# Side-chain chemistry of a minibinder against a YbjN domain-containing protein

The target is a YbjN domain-containing protein from Thermus.

Target sequence: MNGQMEPLSQERIDRHLKRMGLKVLKNPEDGQSLVLLKEDTRATALVVVAAEGSDSHILSVIAKIENVPPLGTEELLKRANDWNNEHRWPRAFVGEGGLYADFHVDLEKGVSEEQLRNFLLTAFLSLSRLLRWLEGMGEPDLVQLLRLLGLREE

Starting binder sequence: GKATRESRLELLKPDKAKQYIEFLDLLDEMDDPRVDDPDLEFQVTVSGEDDDDVTVDIKVINPDGTLPEELTEKLRREFAEYLERVEAEQ

Backbone model:
């Protein structure tokens, strides 16, 4: 079961998000899931996670970064570019509402439970690093790491 | 429903995002163990184009598809009170 390649689904995504200690809100119109990622920073991320595409085979993580330090548009674009030059994930970009980040994986041939967990961990841990990087802070602390790994006590 | 890039960006528009964030913050504050129950589904729909037109619909769904009406009503009441508190502080 856990080693088998199974189709991506929103139910599988939601299960892993909950195991990562995230409270999940559902949009009943399209089944998308929203979570809030917090660090000990002013900035936070509202994250939408979905099985996207005509056959629901793309794992799609898109975040809006909230409470970014006040920067002009040109400076914000430079910060996003600096991030992208030094980091593989997530992609940082500037849209109409300010700073965003995203992570997408084509899983047309399915995904194991272990791989899906690892993709979601990559997306959320890298997003946690982006939030901290924006304020000049170091790596996420042990408590946050354990939470995202599903090992944190409530 | 179908998830698209446009529908994800629609959910992330500032006025809608604010409501989702405040509701998630309420869930973190509530002293009610049911908000941590992994078997419950919390549905929140935010609709409208601006602050004056934003409508928030909250439902809690049991695994069998039924509505625990008491918890749903508690969340609606607590969220309304929470928003009043946050607005008064700003």
């Amino acid at each position: 079961m856990n080693g088998q390649m199974e189709p991506l689904s929103q139910e599988r995504i939601d299960r892993h998000l909950k195991r990562m200690g995230l409270k999940v809100l559902k949009n009943p119109e399209d089944g998308q899931s929203l979570v809030l990622l917090k660090e000990d920073t002013r900035a936070t991320a509202l994250v939408v996670v979905a099985a996207e595409g005509s056959d629901s085979h793309i794992l799609s993580v898109i975040a809006k970064i909230e409470n970014v330090p006040p920067l002009g548009t040109e400076e914000l674009l430079k910060r996003a570019n600096d991030w992208n030059n030094e980091h593989r994930w997530p992609r940082a970009f500037v849209g109409e509402g300010g700073l965003y980040a995203d992570f997408h994986v084509d899983l047309e041939k399915g995904v194991s439970e272990e791989q899906l967990r690892n993709f979601l961990l990559t997306a959320f841990l890298s997003l946690s690093r982006l939030l901290r990087w924006l304020e000049g802070m170091g790596e996420p602390d042990l408590v946050q790491l354990l939470r995202l790994l599903g090992l944190r006590e409530e | 429903g179908k998830a698209t890039r446009e529908s994800r960006l629609e959910l992330l528009k500032p006025d809608k995002a604010k409501q989702y964030i405040e509701f998630l913050d309420l869930l973190d504050e509530m002293d009610d163990p049911r908000v941590d129950d992994p078997d419950l589904e919390f549905q929140v729909t935010v609709s409208g184009e601006d602050d004056d037109d934003v409508t928030v619909d909250i439902k809690v769904i049991n695994p069998d598809g039924t509505l625990p009406e008491e918890l749903t009503e508690k969340l609606r009441r607590e969220f309304a009170e929470y928003l009043e508190r946050v607005e008064a502080e700003q």

Every structure and every effect on binding reported here comes from computation, not experiment.

## The first helix and its neighbouring loop

The first trial makes the substitution R8M in the binder's first helix, where arginine contacts target V48 and I62, hydrogen-bonds to S60 and forms a salt bridge with E52. Predicted affinity stands above that of the starting design, and the variant becomes the parent, the design on which further trials build. Methionine gives up the polar bonds but keeps those neighbours and adds target Q32, V49 and A50, while binder A3, R5 and S7 gain hydrogen bonds. A flexible, uncharged chain probably suits this largely nonpolar site.

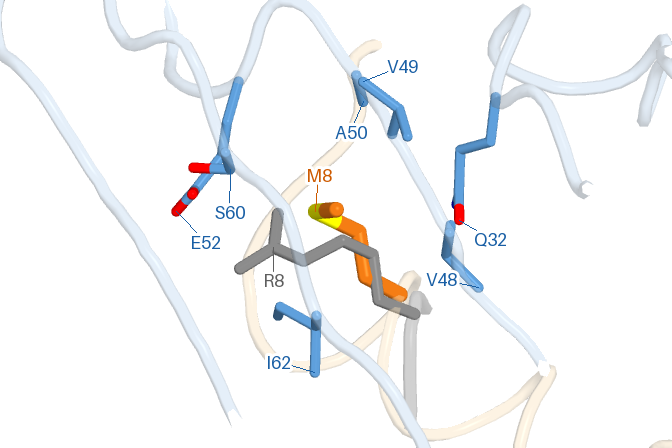
R8M, with the old side chain gray, the new one orange, and target Q32, V48, V49, A50, E52, S60 and I62 blue. Throughout, dashed lines are the polar contacts of just the one model drawn; the description keeps to bonds found in a majority of the models.

K2I replaces a loop lysine that only grazes target D30, G53, S54 and S56. Compared with the parent, this binder shows essentially no change in predicted affinity and is not kept. Isoleucine rests against target G53 and S54, perhaps offsetting the hydrogen bond lost between binder S7 and target D30.

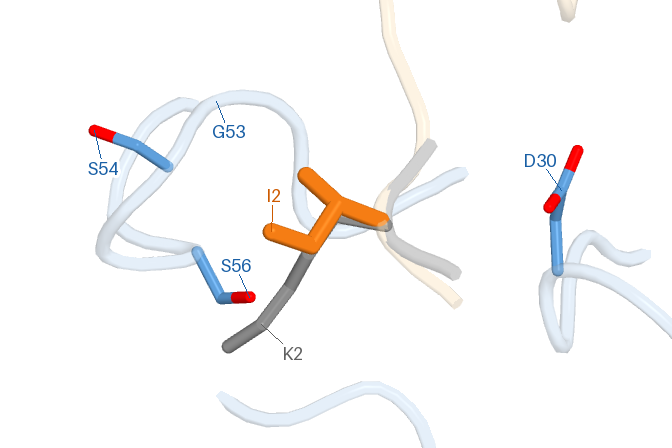
K2I beside target D30, G53, S54 and S56.

K2Q/A3E/V44H alters that lysine and two residues with backbone hydrogen bonds: A3 bonds to target G53 and touches Q32, while V44 bonds to target K26 and touches L25. Given these substitutions, the binder is expected to bind worse. H44 retains the valine's contacts, but Q2 and E3 make no lasting contact, and the first helix loses hydrogen bonds. Release of the loop is a plausible cause, though no substitution is isolated.

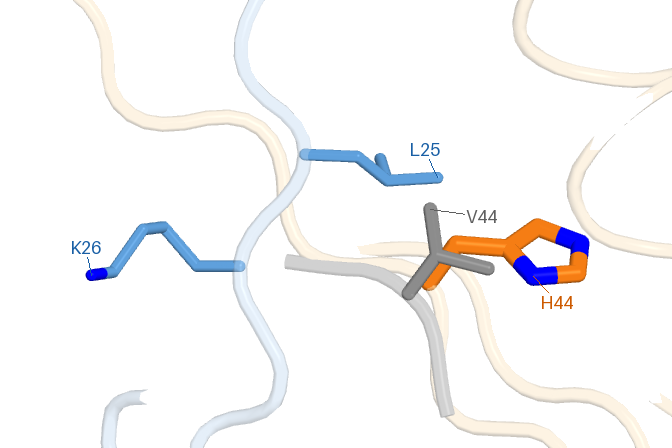
V44H beside target L25 and K26.

In R5Y/E22D/D36N, the original R5 pairs with target D102, hydrogen-bonds to E52 and H104, and lies near the like-charged R91. Binder E22 has no stable partner, and D36 pairs with target K23. Introduced together, the substitutions have no appreciable effect on modelled binding, so the parent stays. Y5 contacts target I62 and H104 and hydrogen-bonds to R91 and D102, while N36 hydrogen-bonds to target K23. These contacts may compensate for the lost salt bridges.

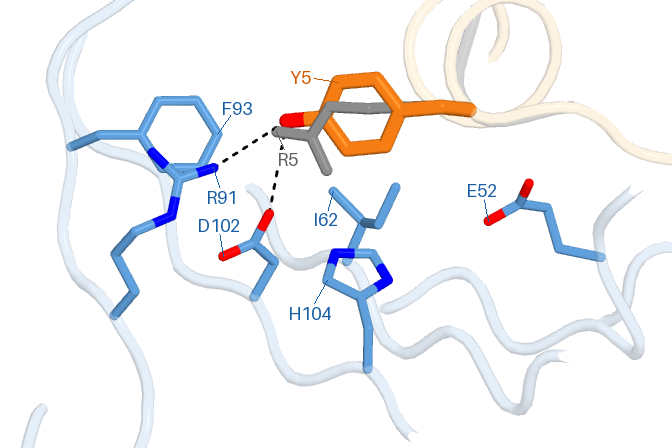
R5Y among target E52, I62, R91, F93, D102 and H104.

M8Y replaces the methionine lying among target Q32, V48, V49, A50, E52, S60 and I62. Predicted affinity falls far below the parent's. Tyrosine keeps only V48 and I62 as partners, and binder A3 and R5 lose hydrogen bonds. The rigid ring probably cannot follow the contour that methionine fills.

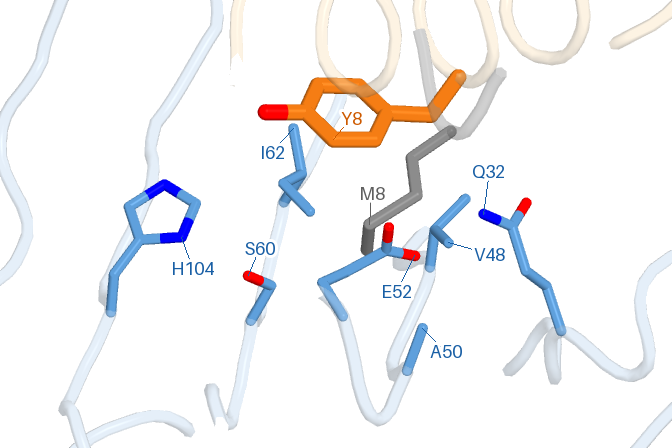
M8Y among target Q32, V48, A50, E52, S60, I62 and H104.

## The two helices and the binder's strand

L12I/D36E/Q43S changes a first-helix leucine that contacts target L46, V48, I62, A63, K64 and Y100, along with the aspartate paired with target K23 and a strand glutamine resting on target P28. Relative to the parent, the variant shows a loss of predicted affinity. I12 and E36 keep the same partners, S43 merely brushes the target, and binder R5 loses its bond to target H104. Isoleucine's branching near the backbone may fit the helix less well, but the contacts do not identify a cause.

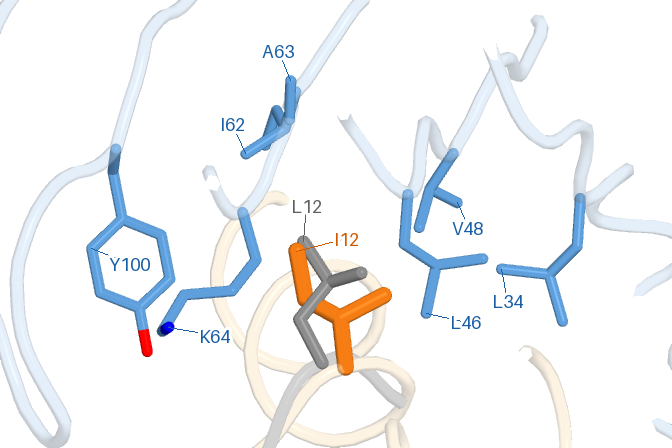
L12I among target L34, L46, V48, I62, A63, K64 and Y100.

R5I/L24F/P68N replaces the arginine paired with target D102, a second-helix leucine touching target K23, L25, V35 and L36, and a loop proline without a stable target contact. With these changes the binder is expected to bind better, and it becomes the parent, retaining M8. I5 lies against target E52 and I62, and F24 adds target L34 and L46 to the leucine's partners. Wider nonpolar coverage and relief of repulsion from target R91 may both help, although their shares cannot be separated.

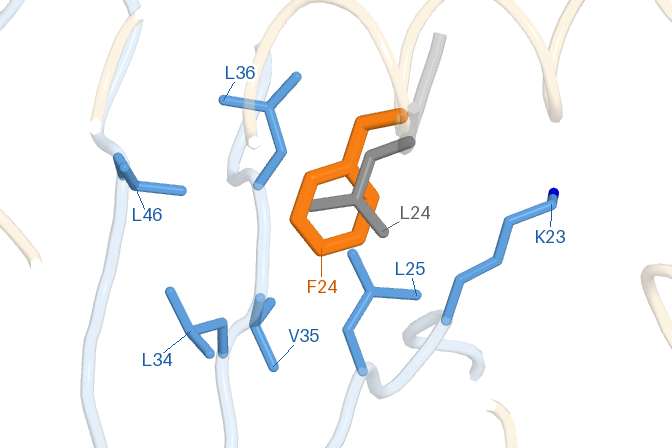
L24F among target K23, L25, L34, V35, L36 and L46.

I5L exchanges the isoleucine on target E52 and I62 for its isomer. The substitution leaves computed binding about the same and is not adopted. Leucine touches only E52, suggesting that contact with I62 from this position is dispensable.

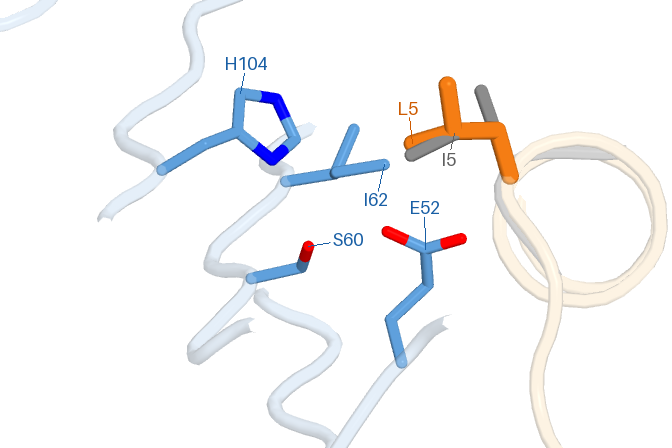
I5L near target E52, S60, I62 and H104.

F23H/F24H/P38G alters both second-helix phenylalanines, which share target L25 as a partner, and a loop proline whose backbone bonds to target K18. Predicted affinity stands far below the parent's. No reliable bound arrangement emerges, so new contacts cannot be assigned. Polar histidines may cover the hydrophobic patch poorly, and glycine may loosen the loop.

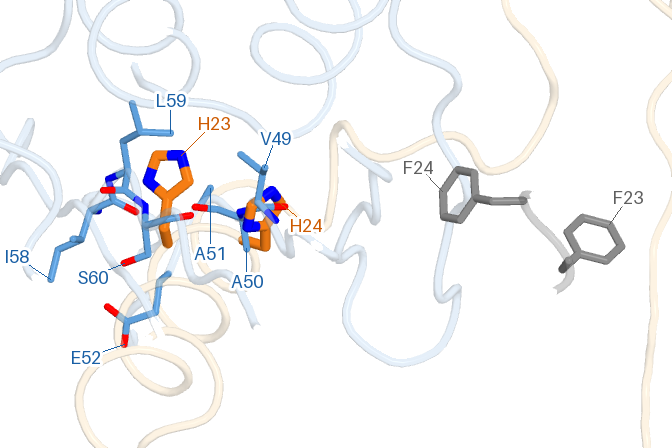
F23H and F24H laid onto the parent's pose, with target V49, A50, A51, E52, I58, L59 and S60 drawn.

K13H/Q43L/V44E changes a loop lysine that skims target E96, the glutamine on target P28 and the valine on target L25. Against the parent, this binder shows reduced predicted affinity. H13 has no steady partner, L43 moves to target K26, and E44 keeps the valine's contacts while adding a hydrogen bond to target N27. Binder L11 and L12 lose target L34 and Y100, respectively. Placing a charge beside a leucine may cost more than the new bond returns.

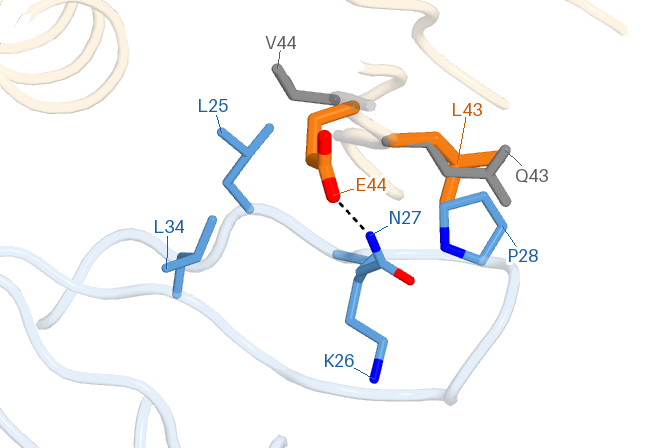
V44E and Q43L beside target L25, K26, N27, P28 and L34.

L11A/I21V/D25S shortens three helical side chains: L11 touches target N27, Q32, L34 and V48, I21 touches target L36, L46 and E66, and D25 pairs with target K38. So modified, the binder is expected to bind much as before, and the parent is retained. A11 scarcely reaches the target, V21 keeps only E66, and the salt bridge disappears. New hydrogen bonds from the backbone of binder A3 and S7 may compensate, or the lost contacts may contribute little.

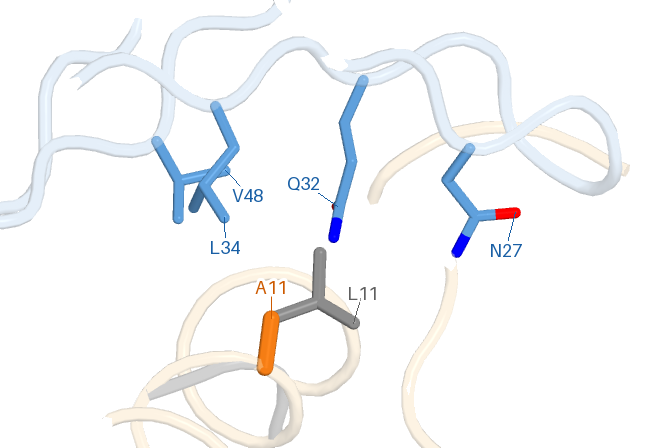
L11A near target N27, Q32, L34 and V48.

L12K/Y20A/D25A removes the leucine seated among target L46, V48 and I62, a tyrosine on target L34 and L46, and the aspartate paired with target K38. Together the substitutions impair modelled binding. K12 leaves the leucine's site to pair with target E96, A20 keeps only target L46, A25 has no stable partner, and the N-terminal loop loses backbone bonds. Since the previous trial tolerates losing D25, reduced packing at positions 12 and 20 is the likelier explanation.

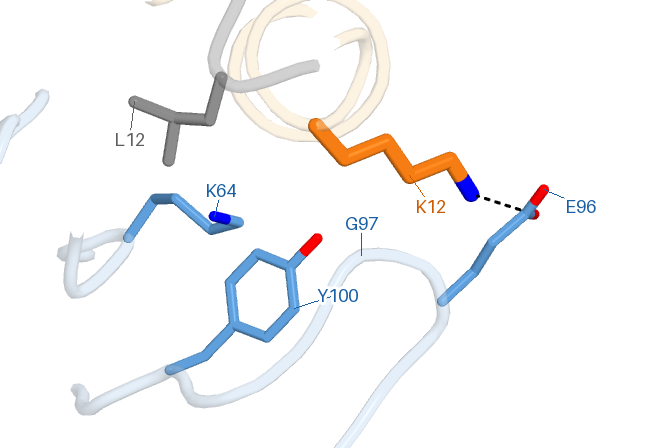
L12K with target K64, E96, G97 and Y100, the parent laid onto the variant's pose.

## The N-terminal loop, strand and second helix

K2R replaces a lysine that, in the current parent, touches target S54 and hydrogen-bonds to its backbone. Predicted affinity is about level with the parent's, and lysine stays. Arginine reproduces both interactions, as might be expected of another long, positive side chain.

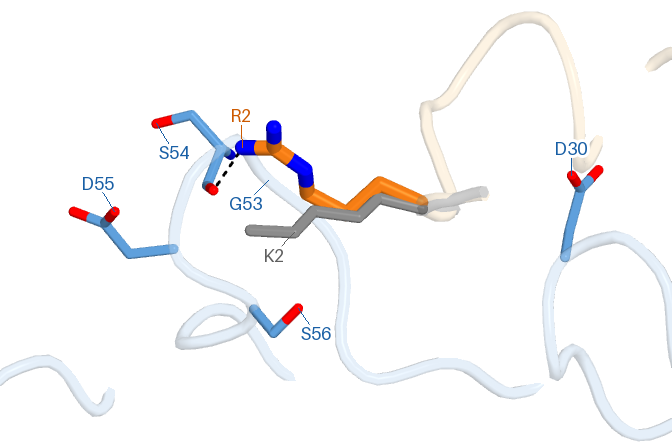
K2R beside target D30, G53, S54, D55 and S56.

Q43A trims the strand glutamine lying against target P28. In comparison to the parent, the variant shows no real change in computed affinity and is set aside. Alanine still reaches P28, so the glutamine's amide seems unnecessary.

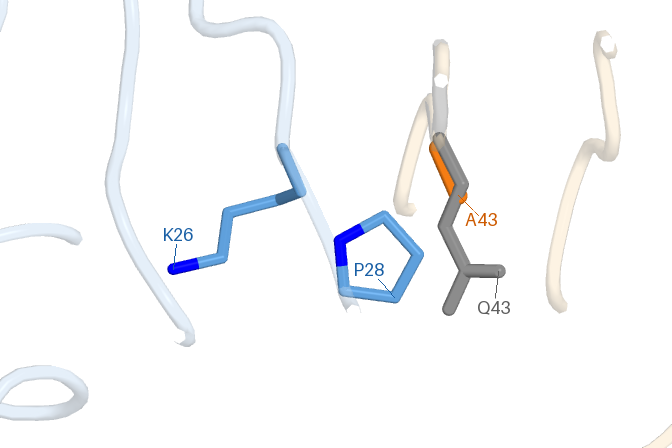
Q43A beside target K26 and P28.

K2R/F24W/E41I changes the lysine at target S54, the phenylalanine spanning target K23, L25, L34, V35, L36 and L46, and a strand glutamate touching target K26. Given this set, the binder is predicted to bind worse. All three positions keep their partners, and W24 adds a hydrogen bond to the backbone of target K23, but binder Y20 and I21 both lose target L46. K2R alone is neutral, so the larger indole may be displacing its neighbours, although E41I could also contribute.

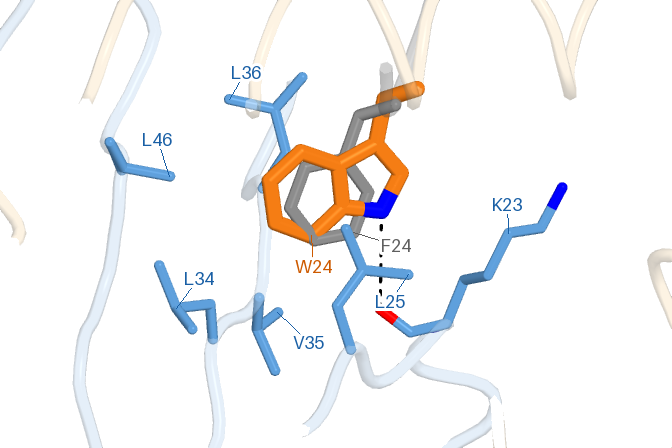
F24W among target K23, L25, L34, V35, L36 and L46.

## The first helix against the target's strands

I5K/L12Q/D25Q replaces the isoleucine on target E52 and I62, the leucine reaching from target L46 to Y100, and the aspartate paired with target K38. Introducing them weakens predicted binding. The binder shifts, K5 and Q25 find no lasting partners, and the N-terminal loop loses backbone bonds. Q12 touches target E96 and hydrogen-bonds to Y100. Like lysine, it vacates the hydrophobic site, which probably contributes to the loss.

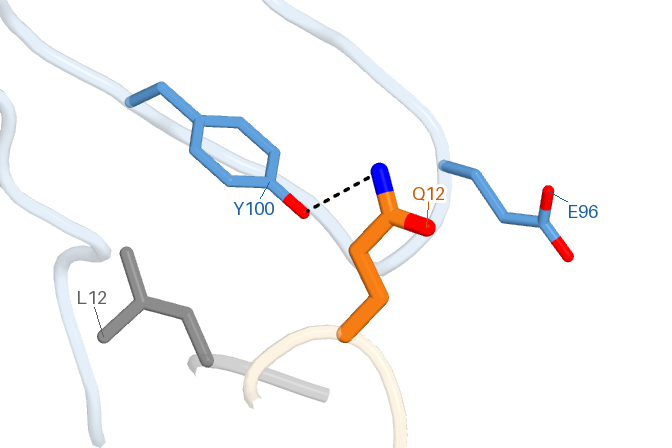
L12Q with target E96 and Y100, the parent laid onto the variant's pose.

L9M changes a first-helix leucine resting on target Y100. Modelled affinity stands roughly level with the parent's, and leucine is kept. Methionine adds target I62 and F93, but binder L12 loses target Y100, suggesting that packing is merely redistributed.

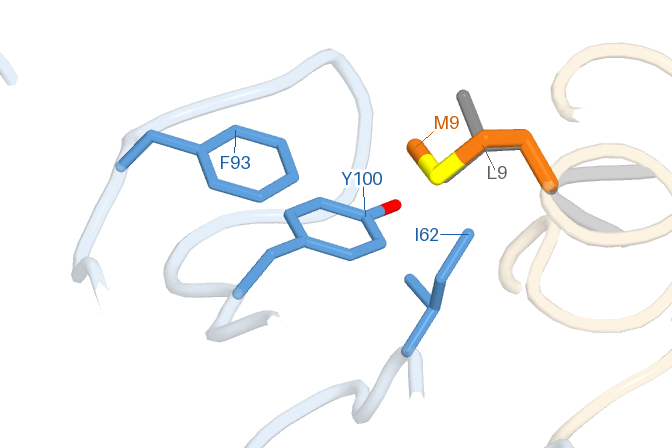
L9M beside target I62, F93 and Y100.

M8R restores the starting residue where methionine contacts target V48, V49, A50, E52, S60 and I62. Compared with the parent, this binder shows a loss of predicted affinity. Arginine regains the salt bridge with target E52 and touches Q32 and I62, but leaves V48, V49 and A50, while binder G1 and A3 lose backbone bonds. As in the first trial, nonpolar fit appears to outweigh the charge pair.

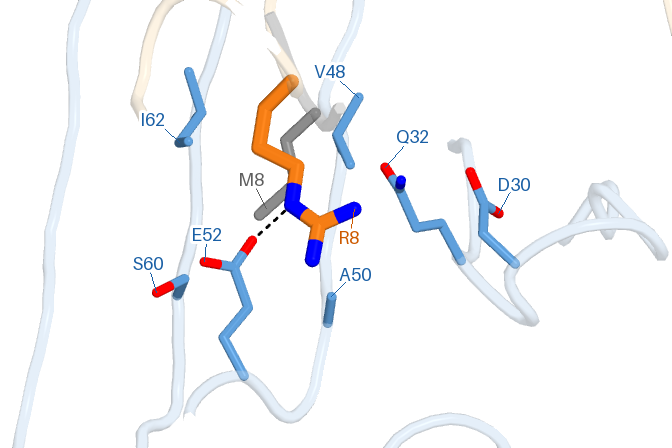
M8R among target D30, Q32, V48, A50, E52, S60 and I62.

## The interface as a whole

The best design carries R5I/R8M/L24F/P68N. It is predicted to bind far better than the starting design, and its interface is modelled with confidence.

Final binder sequence: GKATIESMLELLKPDKAKQYIEFFDLLDEMDDPRVDDPDLEFQVTVSGEDDDDVTVDIKVINPDGTLNEELTEKLRREFAEYLERVEAEQ

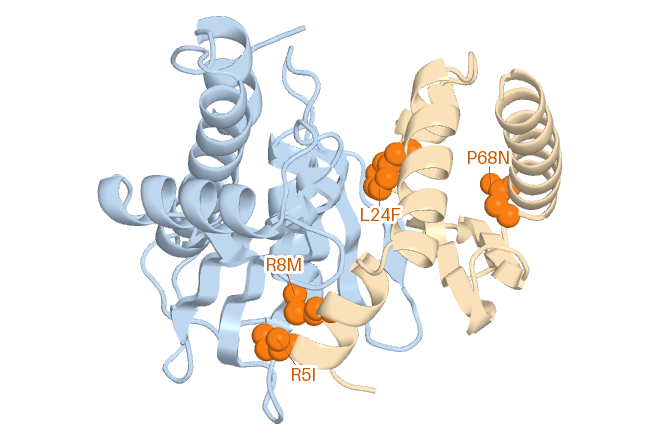
The final complex, with the target pale blue, the binder pale orange and the side chains that differ from the start as orange spheres.

The predictions favor a binder that lays well-fitted nonpolar side chains across the target's strands. The clearest case, tested by single substitutions, is binder position 8, where methionine against target V48, A50 and I62 is preferred to arginine and strongly preferred to tyrosine. Combined substitutions suggest, less firmly, leucine at position 12 and phenylalanine at 24, with aromatic neighbours at 20 and 23 covering target L25, L34 and L46.

Around this core, the favored design keeps backbone hydrogen bonds from binder G1 and A3 to target E29 and G53, and from binder F42 and V44 to target K26. Binder positions 2, 5, 9 and 43 accept some alternatives, and 11, 21 and 25 tolerate being shortened together. The predictions argue against charge or a bulky ring at position 8 and, more tentatively, against polar residues or isoleucine at 12, histidine or tryptophan at 24, and polar replacements for A3 or V44. An added salt bridge or hydrogen bond is not expected to make up for disturbed packing in the core.